Side-chain replacements in an antibody Fv modelled against Gly d 2.02

The target was the mite group 2 allergen Gly d 2.02 of Glycyphagus domesticus: GKMKFKDCGKGEVTELDITDCSGDFCVIHRGKPLTLEAKFAANQDTTKATIKVLAKVAGTPIQVPGLETDGCKFVKCPIKKGDPIDFKYTTTVPAILPKVKAEVTAELVGDHGVLACGRFGRQVE

The starting Fv, numbered sequentially along each chain, was: VH: QVQLVQSGAEVKKPGASVKVSCKASGYTDGIVTFNWVRQAPRQGLEWMGMIIILFGDTRYAQKFKDRVTMTRDTSTSTVYMELSSLRSEDTAVYYCARTVIFTSSDPIREYWGQGTLVTVSS VL: DIVMTQTPLSLSVTPGQPASISCRSSESLEELDGDNELYWYLHKPGQPPQLLIYLASNRYSGVPDRFSGSGSGTDFTLKISRVEAEDVGVYYCMQMYEAPFTFGGGTKVEIK

The predicted pose of the binder on its target:
Amino acid sequence: GKMKFKDCGKGEVTELDITDCSGDFCVIHRGKPLTLEAKFAANQDTTKATIKVLAKVAGTPIQVPGLETDGCKFVKCPIKKGDPIDFKYTTTVPAILPKVKAEVTAELVGDHGVLACGRFGRQVE
Amino acid sequence: QVQLVQSGAEVKKPGASVKVSCKASGYTDGIVTFNWVRQAPRQGLEWMGMIIILFGDTRYAQKFKDRVTMTRDTSTSTVYMELSSLRSEDTAVYYCARTVIFTSSDPIREYWGQGTLVTVSS
Amino acid sequence: DIVMTQTPLSLSVTPGQPASISCRSSESLEELDGDNELYWYLHKPGQPPQLLIYLASNRYSGVPDRFSGSGSGTDFTLKISRVEAEDVGVYYCMQMYEAPFTFGGGTKVEIK
């Protein structure tokens, strides 16, 4: 469902949707699939789209291990400025993650900087 | 009960290095971090850095980043703090603290080592 | 780095009287879930620091109920409702919102 999020780009993302989540906070389950969908207009021409997922752990941003980083597997590249993007990212929650609450930053980066960025809270179960 | 046992007091000369160990018993779910905190004579507490056990990630205070290294040995449940290029102002008691943060508002659990006096004198 | 400013630098308190210590951060310590990553410690000579309050307002296990923490964002307070002889020492606030973590300068509490 629709998630509340804090923008960390320049307002590109208009809607964030995460499987079985809604509101301010989301419980995710280790070993289960989830899909994150973000809608935005491309702010640049770019040949690549790199996915960065950072979790704040004990006050420290850490890249979440085991996640796909090539966004061109989920959106058609190259991207042209102004293209409407419906970015759907499907992954399995890594089973090794601790059962903790974390602030997650999900970012998509192109040739000329951030394409989209959002921050939201998650509880791992 | 969890106990953190630190290595014994050390006397060092300027320019040397010191490596302080901190051995902990027990492991649990949650985020396990070790923080190193020192107190020099007549000074306040000073955070030096930390290591996040699951990931091995470290973060250091800017003041120490070029001279400190924190490592772990998971097979012995021991963490280490090594401080190089010692100066007289590094004379202090060095503490390790293990903090376990559980989910949601569950109580945090925090244990401190007994402290290790490091004296740097010529 | 987040700067933590404590006031006062010292307190001299008649036993049984209240004490109040202020801690201000240069940036908000509030997480998305509303938790404030502010911790209070008591440090007595010859002993390790001891955690009193975690997440701004929660008493750590074994801490007497005369200790209470409050505040949010950038302004935090530790209160001791009735100071006892065993409460003598230096009190520190510490932020764990963002590494590098930082302590306040400390508040020395004495009995007069």
């Amino acid at each position: 469902g629709k998630m509340k999020f804090k923008d960390c780009g320049k307002g590109e993302v208009t809607e964030l949707d995460i499987t079985d989540c809604s509101g301010d906070f989301c419980v995710i389950h280790r070993g289960k699939p989830l899909t994150l969908e973000a809608k935005f207009a491309a702010n640049q021409d770019t040949t690549k789209a790199t996915i960065k997922v950072l979790a704040k752990v004990a006050g420290t941003p850490i890249q979440v291990p085991g996640l796909e980083t090539d966004g061109c597997k989920f959106v058609k590249c190259p991207i042209k400025k102004g293209d409407p993007i419906d970015f759907k990212y499907t992954t399995t929650v890594p089973a090794i993650l601790p059962k903790v609450k974390a602030e997650v930053t999900a970012e998509l980066v192109g040739d000329h900087g951030v394409l989209a960025c959002g921050r939201f809270g998650r509880q791992v179960e | 009960q969890v106990q953190l046992v630190q290595s014994g007091a050390e006397v060092k000369k300027p320019g040397a290095s010191v490596k302080v160990s901190c051995k902990a018993s027990g492991y649990t779910d949650g985020i396990v971090t070790f923080n190193w905190v020192r107190q020099a004579p007549r000074q306040g507490l000073e955070w030096m850095g930390m290591i996040i056990i699951l990931f091995g990630d470290t973060r250091y205070a800017q003041k120490f980043k070029d001279r400190v290294t924190m490592t772990r040995d998971t097979s012995t449940s021991t963490v280490y703090m090594e401080l190089s290029s010692l100066r007289s102002e590094d004379t202090a008691v060095y503490y390790c603290a293990r903090t376990v943060i559980f989910t949601s508002s569950d109580p945090i659990r925090e244990y401190w080592g007994q402290g290790t006096l490091v004296t740097v004198s010529s | 780095d987040i700067v933590m400013t404590q006031t006062p630098l010292s307190l001299s308190v008649t036993p049984g009287q209240p004490a109040s210590i202020s801690c201000r951060s240069s940036e908000s310590l509030e997480e998305l879930d509303g938790d404030n990553e502010l911790y209070w410690y008591l440090h007595k000579p010859g002993q390790p620091p001891q955690l009193l309050i975690y997440l701004a307002s929660n008493r750590y296990s074994g801490v007497p109920d005369r200790f209470s923490g409050s505040g949010s964002g950038t302004d935090f307070t530790l209160k001791i409702s009735r100071v006892e002889a065993e409460d003598v020492g230096v009190y520190y606030c510490m932020q764990m919102y963002e590494a590098p973590f930082t302590f306040g300068g400390g508040t020395k509490v004495e009995i007069k």

All structures were predicted, and the binding outcomes were computed from their interfaces rather than measured.

The first variant combined G30N and I31A in CDR1 of VH, and computed binding went up slightly. VH I31 had rested against target V57, P98 and V100, whereas alanine only grazed P98. VH N30 lost the glycine's marginal contacts, and VH F55 left target P65. These losses did not explain the gain, which could not be assigned to either replacement. The variant became the incumbent, the design on which further replacements were made.

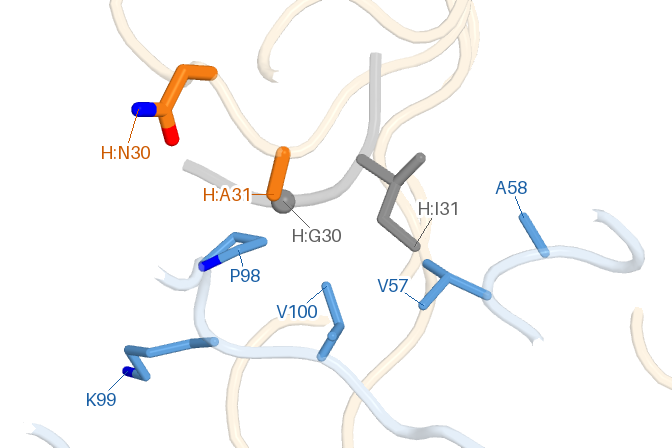
VH I31A and G30N near target V57, P98 and V100, with old side chains in gray, new ones in orange and target residues in blue. Only one of the repeated predictions is pictured each time, with dashes for its possible hydrogen bonds; some don't hold up in repeat predictions, and the text doesn't count them.

L32Y, in CDR1 of VL, left computed binding about the same. The leucine had lain against target E103 and F120; the tyrosine met F25, A102, E103 and G121 and hydrogen-bonded to the A102 backbone. Elsewhere, VH R59 lost its hydrogen bond to the backbone of target P61, so gains and losses may have cancelled. Leucine was retained.

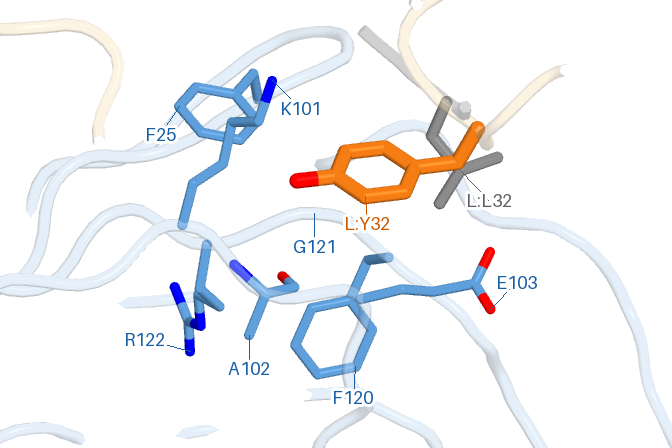
VL L32Y among target F25, A102, E103, F120 and G121.

With L54N in CDR2 of VH, the Fv was a poorer predicted binder. Leucine had packed against target P98, which the asparagine scarcely reached. VH I101 also lost target V100, although VH F102 gained contacts with target V100 and K101. In this background, reduced nonpolar contact with the proline may have gone uncompensated, and the incumbent stood.

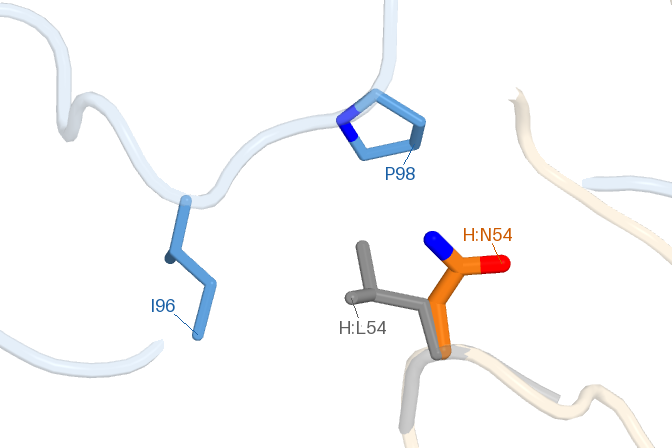
VH L54N beside target I96 and P98.

VH N30G, restoring the CDR1 glycine, was paired with VH D57V in CDR2, and the modelled interaction got stronger. Neither residue at VH position 30 held a steady contact. The aspartate had packed against target I62, while the valine only brushed T60 and I62, and VH M50 gained target A58. Removing a charge beside a hydrophobic side chain may have helped, but the two replacements were not separated. Both entered the incumbent.

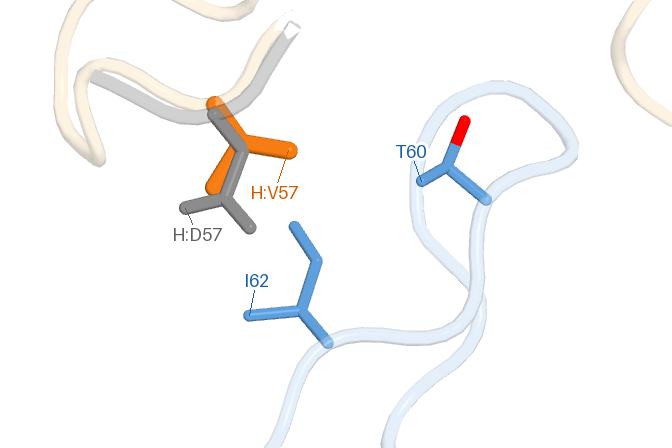
VH D57V beside target T60 and I62.

The next variant carried VH R59Y in CDR2 and VH I101Y in CDR3, and computed binding went down sharply. The arginine had leaned on target T60, and the isoleucine had lightly touched target A58 and K99. The variant could not be placed reliably on the target, so its contacts were unknown. One or both rings may have been hard to accommodate, and the pair was dropped.

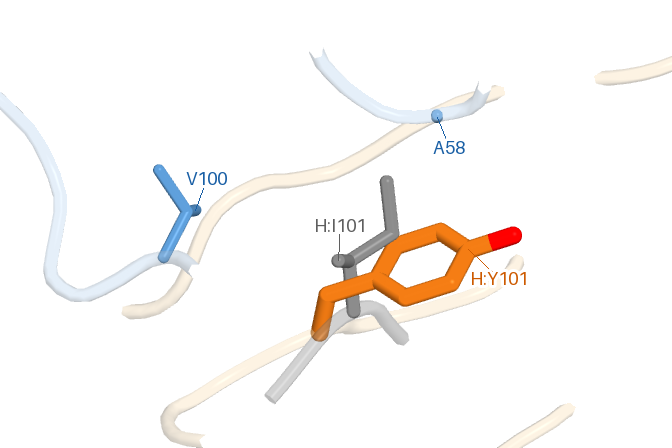
VH I101Y with target A58 and V100.

Combining VH S104D and VL M96G, one in each CDR3, made no appreciable difference to the modelled interaction. The serine had lacked a stable partner, whereas the aspartate formed a salt bridge with target K101. VL position 96 stayed in faint contact with target G59. Exposed salt bridges often barely repay the cost of shedding water, which may have applied here. Neither replacement was kept.

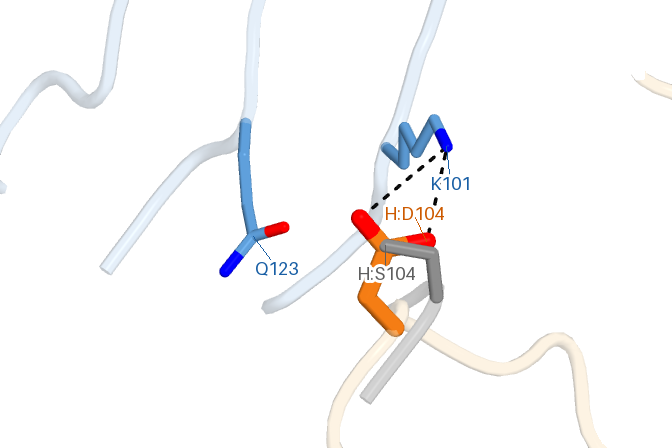
VH S104D near target K101 and Q123.

VH T33I in CDR1 and VH I101W in CDR3 together gave a predicted binder on a par with the incumbent. VH I33 settled against target A58, which the threonine had only skimmed, and the tryptophan replaced marginal contacts with packing against target V57, A58 and V100. VH M50 lost A58, suggesting that contact was partly redistributed. A large ring could evidently fit at VH position 101 in this pairing, but the variant was not adopted.

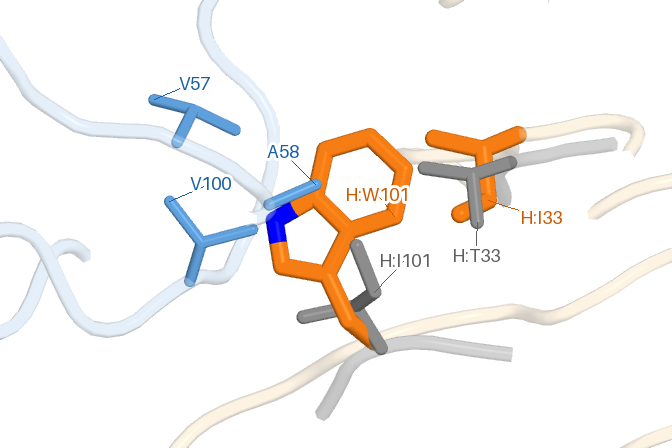
VH I101W and T33I with target V57, A58 and V100.

When VH L54H in CDR2 accompanied VL Y97L in CDR3, computed binding held roughly level. Histidine preserved the contact with target P98 and added a hydrogen bond to the backbone of target I96. VL L97 kept the tyrosine's hydrogen bond to target K56, as expected for a bond made by the main chain. However, VL E31 lost its salt bridge to K56, and VL L32 lost target K6 and E103, perhaps offsetting the gains. The incumbent was unchanged.

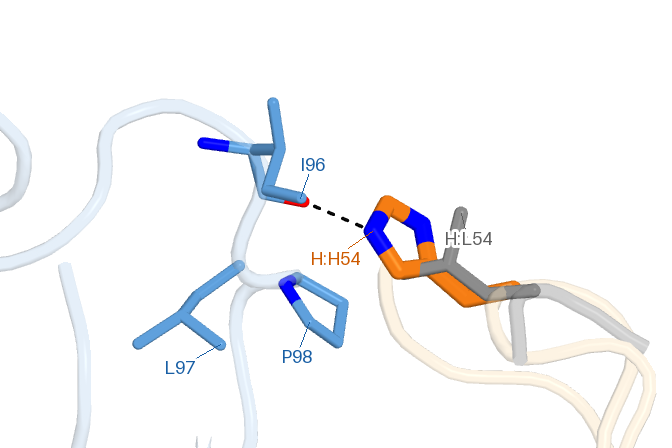
VH L54H alongside target I96, L97 and P98.

The CDR3 replacements VH D106G and VL Y97E left the modelled interaction essentially as strong as before. Glycine gave up the aspartate's slight contact with target K99. The glutamate retained the backbone hydrogen bond to target K56 and added a salt bridge to it. Since VL E31 already paired with that lysine, a second carboxylate may have had little to offer. Both replacements were set aside.

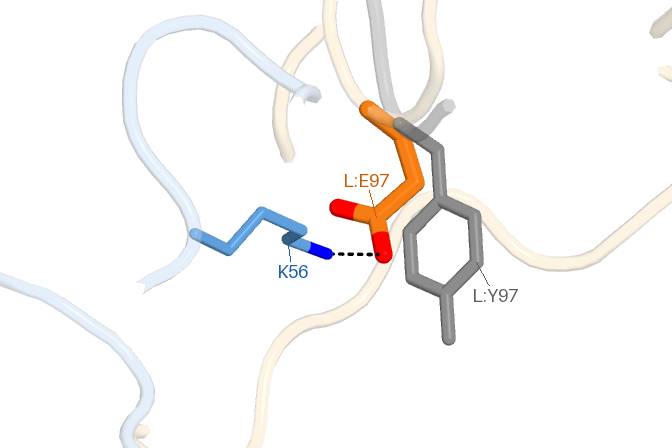
VL Y97E beside target K56.

VL L32Q in CDR1, made with VL Y97W in CDR3, gave what was probably a poorer predicted binder. Leucine had contacted target K6, E103, R119 and F120; glutamine kept only F120 and hydrogen-bonded to the G121 backbone. Tryptophan maintained the main-chain bond to target K56, but the salt bridge from VL E31 disappeared. Either loss could have outweighed the new contacts of VH S104 with target Q123 and E125. The incumbent remained.

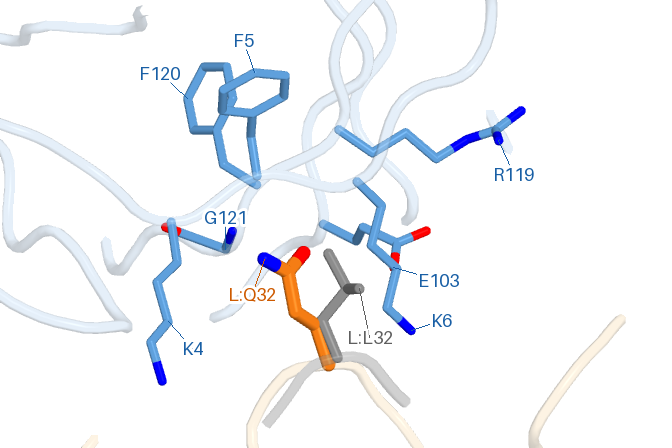
VL L32Q among target K6, E103, R119, F120 and G121.

Pairing VH I52L in CDR2 with VL L32Y in CDR1 made the modelled interaction weaker. VH position 52 shifted from target T60 to I62, while VH R59 lost T60 and VL F101 lost target A58. The tyrosine exchanged the leucine's partners for target F25, A102, G121 and R122, with hydrogen bonds to the A102 and R122 backbones. Because L32Y alone had been neutral, suspicion fell on the altered branching at VH position 52, although that earlier test used a different incumbent. The variant was rejected.

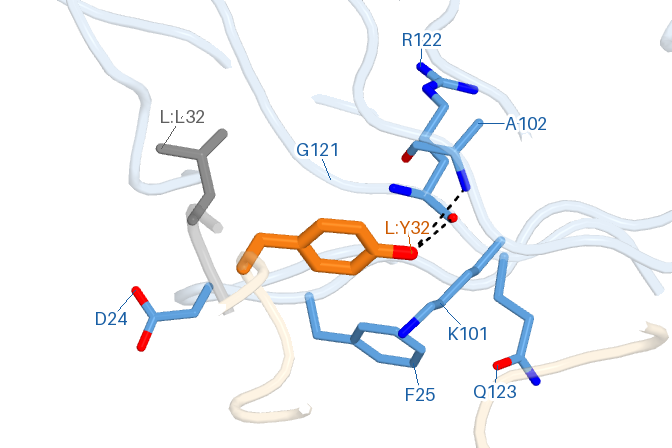
VL L32Y with target F25, A102, G121 and R122.

VH V57I, in CDR2, scarcely moved computed binding. The longer side chain packed against target I62, where valine had only approached T60 and I62. The extra carbon brought no evident benefit, suggesting that closer packing here mattered little, and valine stayed.

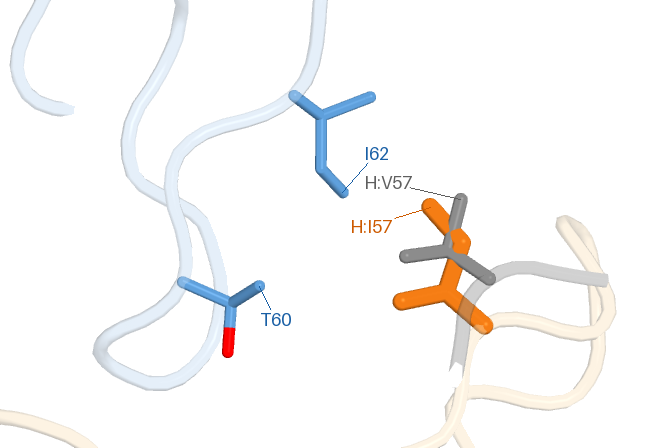
VH V57I next to target T60 and I62.

The CDR3 variant VH S104W was neither a better nor a poorer predicted binder. Tryptophan lay against target V100 and K101, whereas serine had made no lasting contact. As with aspartate, the position appeared to accept a new interaction without rewarding it. Serine was kept.

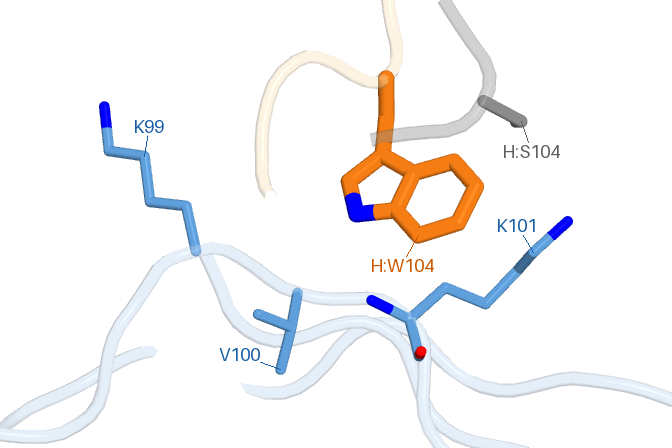
VH S104W near target K99, V100 and K101, with the old binder superimposed on the new pose.

With VH I101L and VL Y97D in the two CDR3 loops, the modelled interaction was little changed. Leucine firmed up the isoleucine's tenuous contact with target A58, and aspartate added a salt bridge to target K56 while preserving the backbone hydrogen bond. VL L32 lost target K6. The added contacts yielded no net advantage, and neither replacement was carried forward.

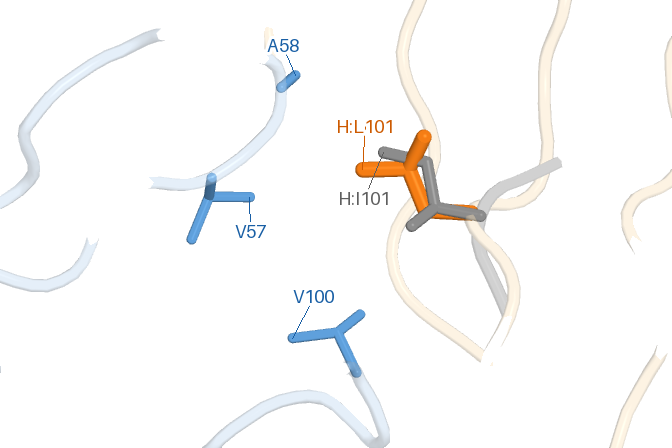
VH I101L with target V57, A58 and V100.

A99Y and F101L, both in CDR3 of VL, produced a far poorer predicted binder. VL A99 had shared a backbone-to-backbone hydrogen bond with target G59, and VL F101 had rested on target A58. No dependable arrangement of the new complex emerged. Tyrosine may have obstructed the close approach of the backbones, or leucine may have failed to replace the ring's support. The incumbent was retained.

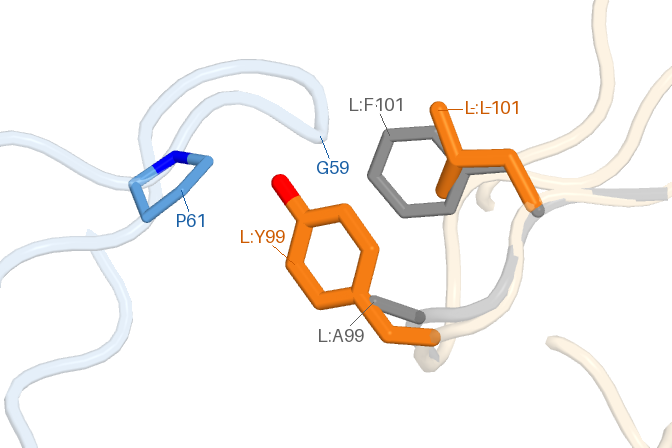
VL A99Y and F101L near target G59 and P61, with the old binder superimposed on the new pose.

VH L54N in CDR2 was tested again, now alongside VH G30 and V57, and computed binding went up. This time asparagine maintained the leucine's packing against target P98. VH D29 gained a backbone-to-backbone hydrogen bond with target K99, VH A31 met P98, and VH S104 hydrogen-bonded to target Q123. The same replacement had been unfavorable with VH N30 and D57, so its effect depended on the background, possibly through the seating of the loops. This variant became the incumbent.

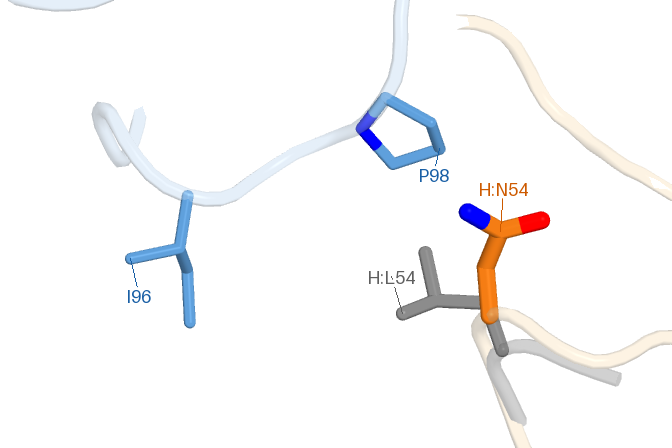
VH L54N with target I96 and P98.

VL Y97D, made alone in CDR3, left computed binding about where it was. Aspartate again supplemented the backbone hydrogen bond to target K56 with a salt bridge, and VL L32 again lost target K6. An additional acid near K56 thus seemed to bring no net benefit, and tyrosine stayed.

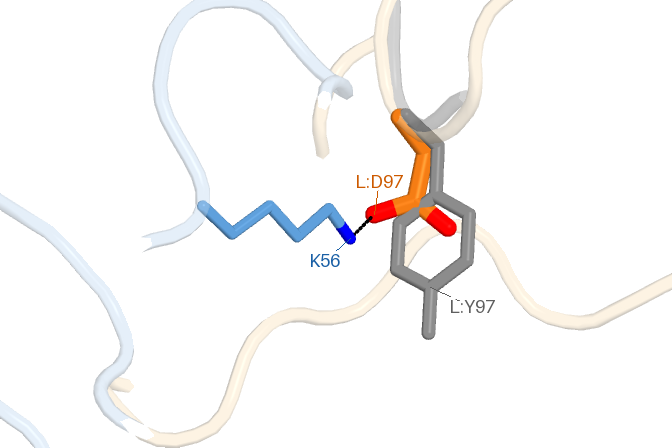
VL Y97D beside target K56.

VH S104Q, in CDR3, gave a predicted binder comparable to the incumbent. Serine had bonded to target Q123 through both backbone and side chain; glutamine kept the backbone bond and lay against target F25 and K101. VH D106 also gained a salt bridge to target K99. These gains may merely have balanced the lost bond, and the replacement was not adopted.

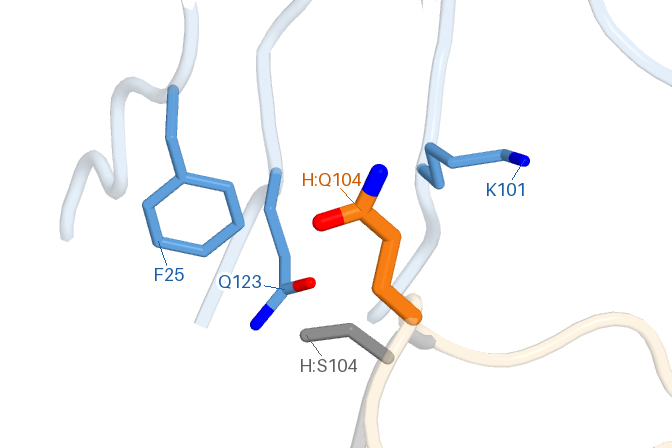
VH S104Q among target F25, K101 and Q123.

The best design overall differed from the start by VH I31A, L54N and D57V. It was a far better predicted binder than the starting Fv, with an interface modelled at moderate confidence. Its sequence was: VH: QVQLVQSGAEVKKPGASVKVSCKASGYTDGAVTFNWVRQAPRQGLEWMGMIIINFGVTRYAQKFKDRVTMTRDTSTSTVYMELSSLRSEDTAVYYCARTVIFTSSDPIREYWGQGTLVTVSS VL: DIVMTQTPLSLSVTPGQPASISCRSSESLEELDGDNELYWYLHKPGQPPQLLIYLASNRYSGVPDRFSGSGSGTDFTLKISRVEAEDVGVYYCMQMYEAPFTFGGGTKVEIK

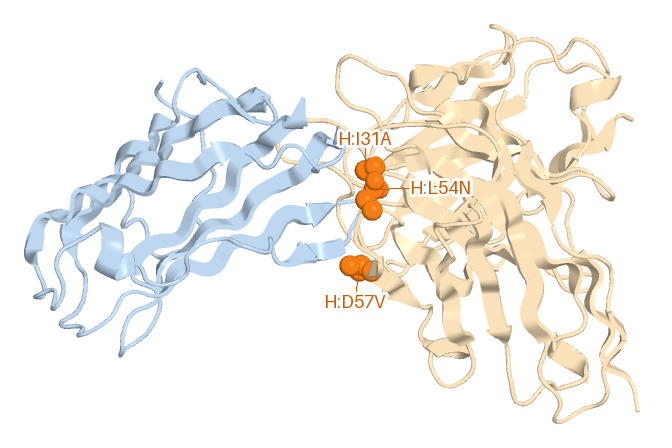
The whole final complex, with the target in pale blue, the binder in pale orange and the side chains that differ from the start as orange spheres.

Taken together, the predictions favored a close fit around target A58 to I62, supplied by the nonpolar VH M50, I52, F55 and I101, the long side chain of VH R59, the ring of VL F101 and the backbone of the small VL A99. Acidic VL E31, D33 and D35 paired with target K56 and K101, although they were never varied, and aliphatic VL L32 covered target K6, E103, R119 and F120. Around target P98 to V100, the preferred arrangement combined VH D29 and T103 with a small residue at VH position 31 and asparagine at VH position 54, the last favored only in the background containing VH G30 and the uncharged VH V57.

The predictions weighed most heavily against the pairs VH R59Y with I101Y and VL A99Y with F101L. They also disfavored VH I52L with VL L32Y, and probably VL L32Q with Y97W. Extra bulk or charge at VH position 104, or an acid at VL position 97, was tolerated without reward, so an added contact was not in itself a sign of stronger predicted binding.